Tuning a nanobody against ribosomal protein uS15

Target, small ribosomal subunit protein uS15 from Thermus thermophilus: PITKEEKQKVIQEFARFPGDTGSTEVQVALLTLRINRLSEHLKVHKKDHHSHRGLLMMVGQRRRLLRYLQREDPERYRALIEKLGIRG

Starting nanobody: QVQLQESGGGLVQPGGSLRLSCAASGFISTLSYMNWVRQAPGEGREWVSSINRLNGNTYYADSVKGRFTIARDNVKNTLYLLMDSLKSDDTAVYYCARGFDPDFDEAEPFGSWGQGTQVTVSS

Here is the predicted structure of the unmutated complex.
Amino acid sequence: PITKEEKQKVIQEFARFPGDTGSTEVQVALLTLRINRLSEHLKVHKKDHHSHRGLLMMVGQRRRLLRYLQREDPERYRALIEKLGIRG
Amino acid sequence: QVQLQESGGGLVQPGGSLRLSCAASGFISTLSYMNWVRQAPGEGREWVSSINRLNGNTYYADSVKGRFTIARDNVKNTLYLLMDSLKSDDTAVYYCARGFDPDFDEAEPFGSWGQGTQVTVSS
């Protein structure tokens, strides 16, 4: 399970200002943490179709947030995908 | 931008050992996984091993479990793959890759790749 400490570390790394818990960057980062942890689970539990469905839904949600950011602020979008290691 | 460079490949006899290195330049987020992926001649890419930078957990493909060890040096920003008990089936170009790419409709599952290092296991 994802710990409070892990979430806080991710928030601090992606926050745009002290106390930022809701910016697109933070939302994408927290969703990426969840996506990554579920992907780890699926590498071990390959036939867990419930979790696989959840993974696909979260990936879609993250894609929508990224497209929103790309439209609103391309420079922030580019910085975020480079930081996450995702192809632009 | 993060740049990845593999080294340490070579020719080795069956049963031998090699240590691959991947030097990373640039910042790597705690959310990034570091991965080893290989591609044998005429084959698709095969995931080999991953390490979670946030918690240090390691993961291995069944084909290499017990023989390969992934490790990371946080200070040098370097990823390693220790390969023991090498077999001819391990012959491939080995790539270091950053992150998970969860977009299942895209051809590439990872965001950044190194240039690869050739490992050849033959008599």

The site on the target is mostly helical. V10, F14, A29, T32 and L33 form a largely nonpolar patch, accompanied by charged E6, K9 and E13. A polar stretch runs from N36 through E40 to K43, and E82 to I86 lead from a helix into a loop. Residues are numbered sequentially along each chain, not by an antibody scheme. All structures and binding effects here are computed rather than measured, and may be mistaken.

Each candidate modifies the current lead, initially the starting nanobody. Substitutions are always in the binder.

1. E108->W replaces a CDR3 glutamate that only grazes target R87. Predicted binding is essentially unchanged, and the substitution is dropped. Tryptophan also just brushes R87, which suggests that this position is too peripheral for added bulk to help.

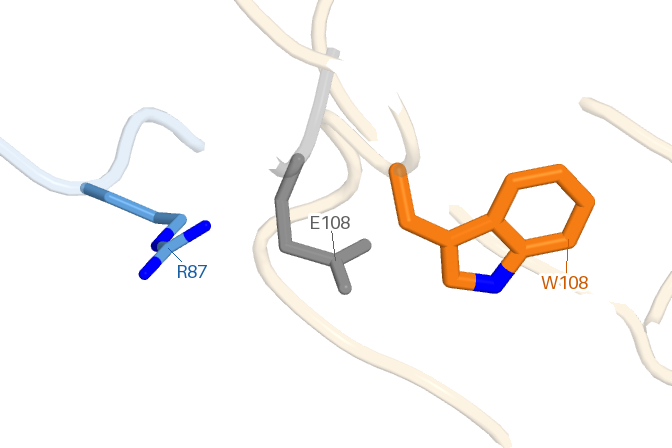
E108->W beside target R87, with the old side chain gray, the new one orange and target residues blue. Each close-up shows one of several predicted models, with close polar atoms joined by dashes; the text follows the consensus of the predictions, so the two can differ.

2. R98->N changes a CDR3 arginine that forms a salt bridge with target E82, hydrogen-bonds to its backbone and rests against target G85. Predicted binding stays about level, so the current lead stands. Asparagine hardly reaches either residue, but binder F100 gains a backbone hydrogen bond with G85. The salt bridge may be worth little, or the rearrangement may compensate.

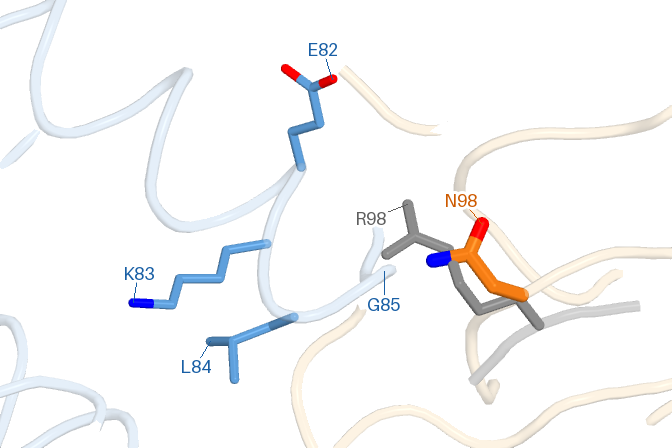
R98->N with target E82, K83, L84 and G85.

3. S29->W puts tryptophan in place of a CDR1 serine that hydrogen-bonds to target E13. Predicted binding is much weaker, and serine stays. No reliable pose emerges, so there are no new contacts to interpret. Plausibly, a large ring cannot fit where the small hydroxyl meets the glutamate.

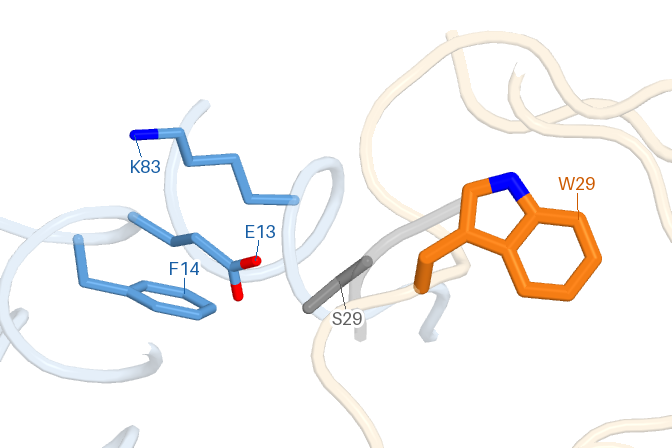
S29->W with target E13, F14 and K83.

4. D101->T alters a CDR3 aspartate with no stable target contact. Predicted binding is improved, and this candidate becomes the current lead. Threonine only skims target N36, but the whole pose shifts. Binder T30 and L54 settle against target V10, and T30 trades its side-chain hydrogen bond to target E13 for packing, while binder V2 and L31 lose backbone hydrogen bonds. The benefit probably comes from reseating the nanobody rather than from threonine's own contact.

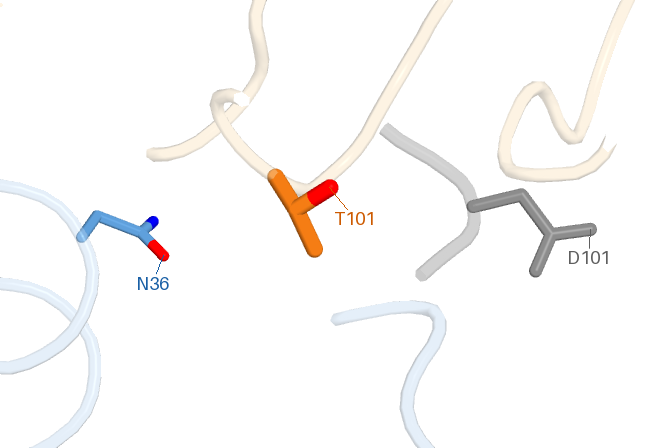
D101->T near target N36, with the old binder laid onto the new pose.

5. T30->V/N55->S/N57->T/F100->A spans all three CDRs. In CDR1, T30 lies against target V10 and E13 and bonds to E13 through its backbone. In CDR2, N55 hydrogen-bonds to target E6, while N57 has no lasting contact. In CDR3, F100 rests on target L84 and G85. The combination gives stronger predicted binding and is carried forward as the current lead. V30 keeps the backbone bond, S55 grazes target E6 and R37, T57 stays clear, and A100 fits against target G85 and I86. Binder P102, F104 and D105 gain contacts with target K43 as binder D103 loses its salt bridge there. A smaller residue at 100 may let CDR3 settle differently, but no single substitution can be credited.

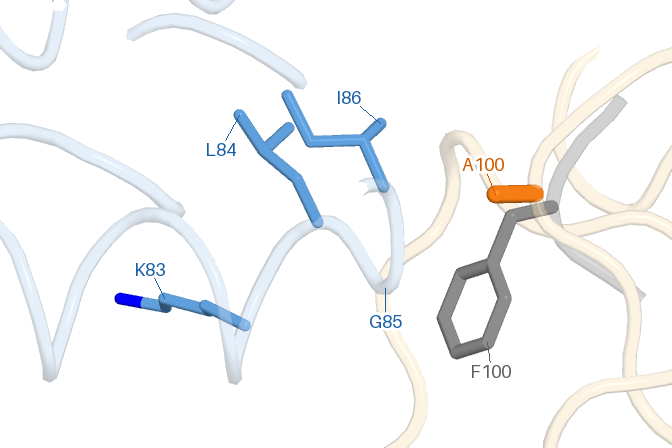
F100->A with target K83, L84, G85 and I86.

6. D105->W removes a CDR3 aspartate that forms a salt bridge with target K43. Predicted binding is reduced, so aspartate is kept. Tryptophan leans against the lysine without pairing with its charge, while binder P102 loses its backbone hydrogen bond to K43 and binder F104 its packing there. Lost charge, added bulk or both could be responsible.

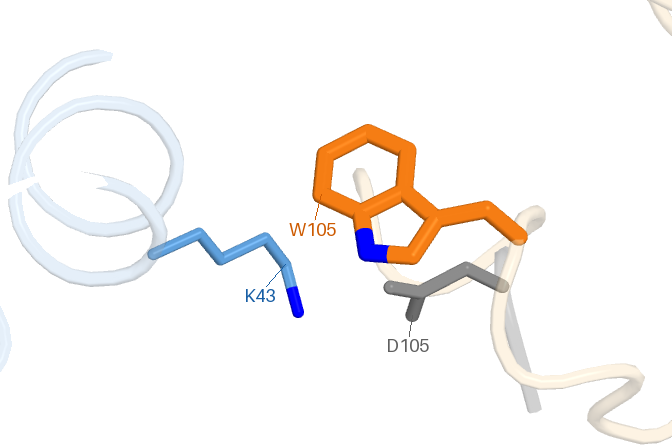
D105->W beside target K43.

7. F27->Y adds a hydroxyl to a CDR1 ring lying against target E13 and K83. There is little change in predicted binding, and phenylalanine remains. Tyrosine preserves the packing and adds a hydrogen bond to E13, which may merely replace one with water. The salt bridge from binder D105 to target K43 also disappears, suggesting that it is not essential by itself.

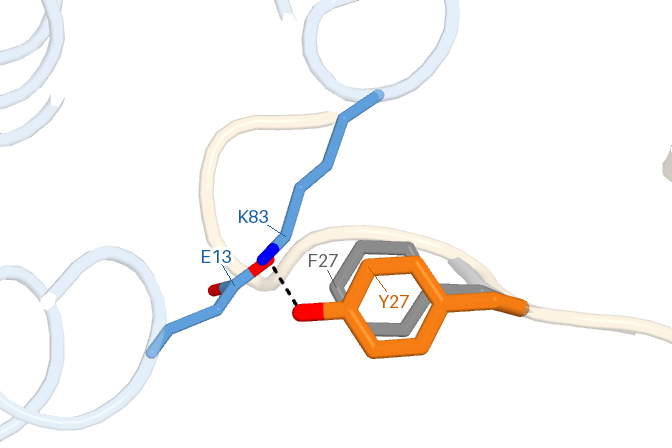
F27->Y with target E13 and K83.

8. Y33->L exchanges a CDR1 tyrosine that sits against target N36 and E40 and hydrogen-bonds to E40. Predicted binding is sharply reduced, and the candidate is set aside. Leucine holds no stable contact, and new backbone hydrogen bonds elsewhere do not make up the loss. This polar stretch of helix appears to need tyrosine's reach, its hydroxyl or both.

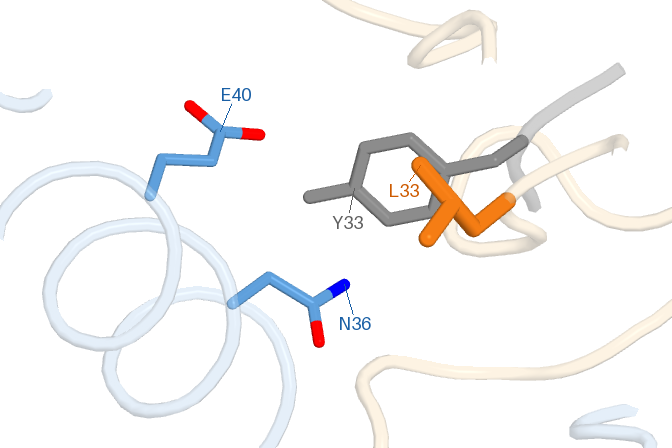
Y33->L with target N36 and E40.

9. S29->G/L31->Y/L54->W/P102->T again alters every CDR. In CDR1, S29 hydrogen-bonds to target E13, and L31 nestles among target V10, F14, A29, T32 and L33. L54 in CDR2 touches target E6, K9 and L33. P102 in CDR3 lies along target N36, S39 and E40, with a backbone hydrogen bond to K43. The result is far weaker predicted binding, and none of these is kept. The complex has no dependable pose. Larger rings at 31 and 54 may crowd the helices, and adding glycine or removing proline may loosen the loops, but these effects cannot be separated.

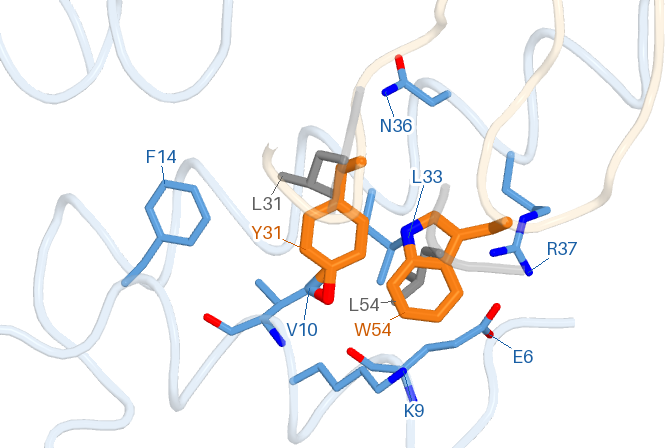
L31->Y/L54->W with target E6, K9, V10, F14, L33, N36 and R37.

10. L54->F changes only the CDR2 leucine that meets target E6, K9 and L33. Predicted binding is greatly reduced, leaving the current lead in place. Phenylalanine keeps those partners and also reaches target V10, so the local contacts do not explain the loss. In CDR3, however, A100 loses contact with target G85, and P102 its packing on target S39 and its bond to K43. The ring may nudge the nanobody out of its preferred seat.

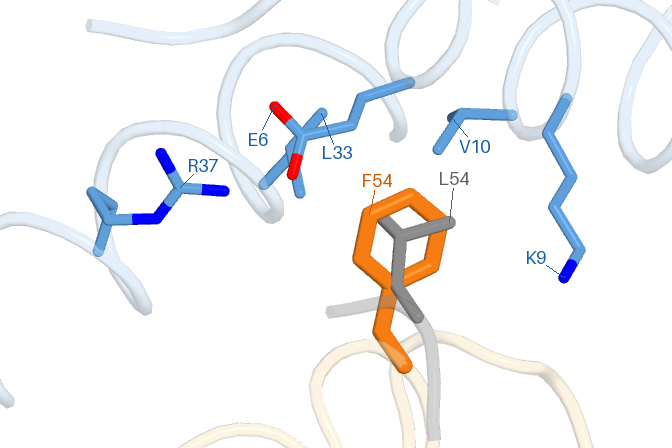
L54->F with target E6, K9, V10, L33 and R37.

11. Y59->R replaces a CDR2 tyrosine that, in the current lead, only brushes target E40. Predicted binding is about the same, and tyrosine is retained. Arginine lies against target K43 instead of pairing with E40, bringing positive charges together. New contacts elsewhere, including a salt bridge from binder D103 to K43, may offset the repulsion.

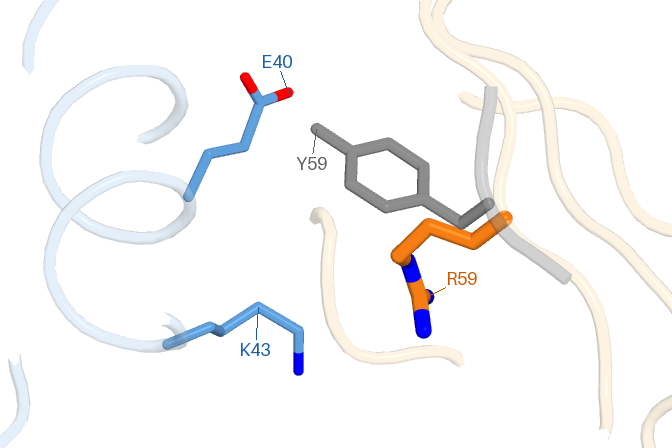
Y59->R with target E40 and K43.

12. G99->S gives a side chain to a CDR3 glycine that has no stable target contact. Predicted binding is slightly stronger, making this the current lead. Serine makes no lasting contact either, so the contacts leave the small gain unexplained. It might reflect a less flexible loop.

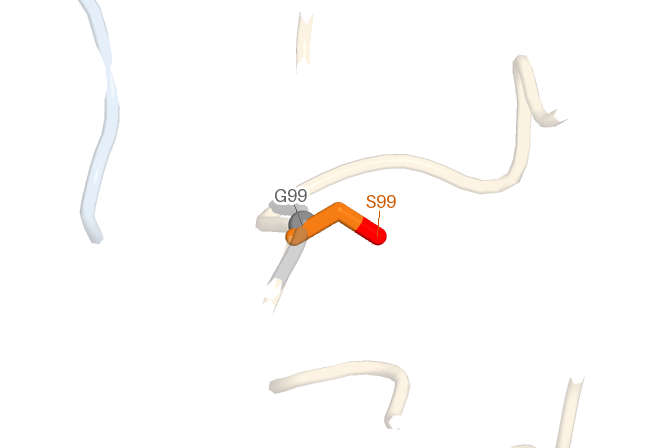
G99->S, with no target residue close enough to be drawn.

13. L54->I moves the branch point of the CDR2 side chain resting on target E6, K9 and L33. This leaves predicted binding roughly unchanged, and leucine stays. Isoleucine touches the same residues. Together with the phenylalanine result, this suggests that the position accepts aliphatic side chains of leucine's size more readily than an aromatic ring.

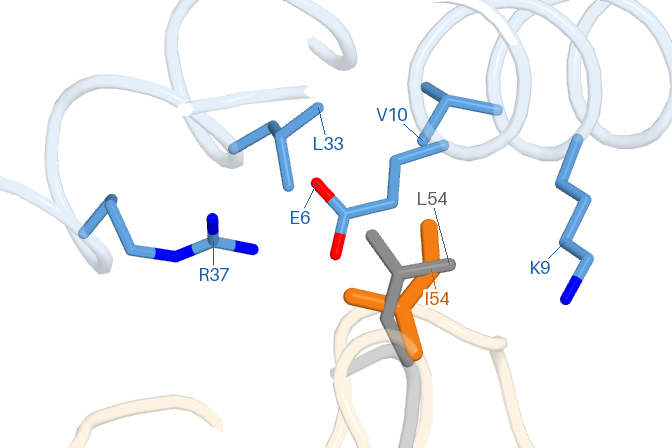
L54->I with target E6, K9, V10, L33 and R37.

14. V30->I/S55->N/A100->T/G111->D combines changes across the CDRs. In the current lead, V30 in CDR1 contacts target V10 and E13, with a backbone hydrogen bond to E13, and S55 in CDR2 skims target E6 and R37. In CDR3, A100 touches target G85 and bonds through its backbone to target N36, while G111 has no stable contact. Predicted binding barely moves, so the set is not adopted. I30 keeps valine's contacts, N55 regains its hydrogen bond to E6, T100 keeps the backbone bond but leaves G85, and D111 grazes target G85 and R87. Binder E106 also gains a salt bridge with target K46. The substitutions may each be neutral, or their effects may cancel.

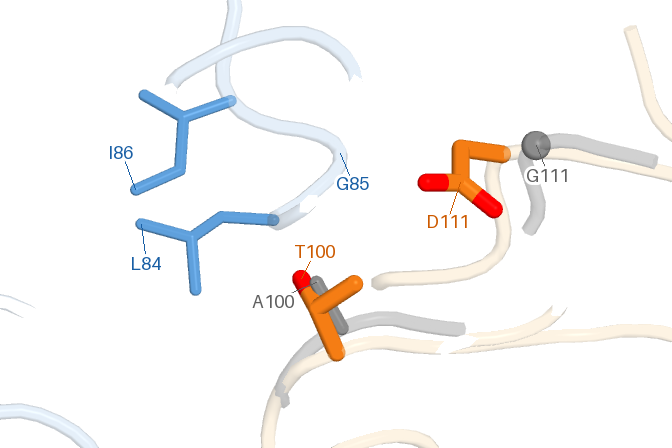
A100->T/G111->D with target L84, G85 and I86.

The best design is candidate 12, which carries T30->V/N55->S/N57->T/G99->S/F100->A/D101->T. Its predicted binding is far stronger than that of the starting nanobody, and its interface is modelled with confidence.

Final nanobody: QVQLQESGGGLVQPGGSLRLSCAASGFISVLSYMNWVRQAPGEGREWVSSINRLSGTTYYADSVKGRFTIARDNVKNTLYLLMDSLKSDDTAVYYCARSATPDFDEAEPFGSWGQGTQVTVSS

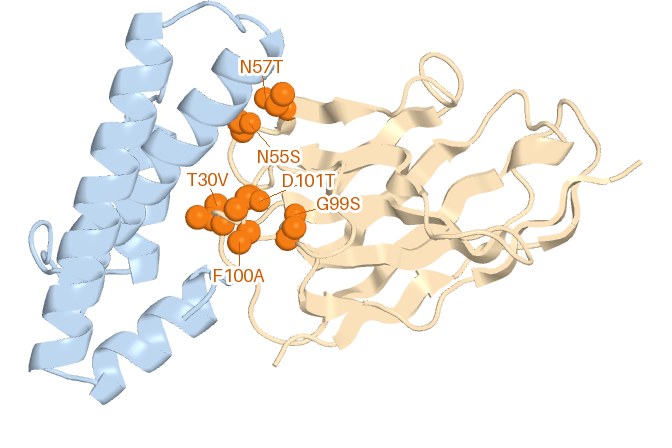
The whole final complex, with the target pale blue, the binder pale orange and side chains that differ from the start as orange spheres.

Against this target, the predictions favor an interface anchored by CDR1. Binder L31 occupies the nonpolar patch, although it is never varied alone. Around target E13, they favor a small hydrogen-bonding serine at binder position 29, with phenylalanine or tyrosine at 27 and a branched residue such as valine at 30. Target E40 is best served by tyrosine at 33, joined by hydrogen bonds from binder N52 and the more replaceable Y59. Position 54 suits leucine or isoleucine.

In CDR3, the predictions favor small, uncharged residues at 99 to 101, followed by P102 lying along the target helix from N36 to K43. They argue against tryptophan at 29 or 105, phenylalanine at 54 and leucine at 33. An extra hydrogen bond or salt bridge does not reliably improve predicted binding here, so each substitution is best judged by how the whole nanobody sits afterward.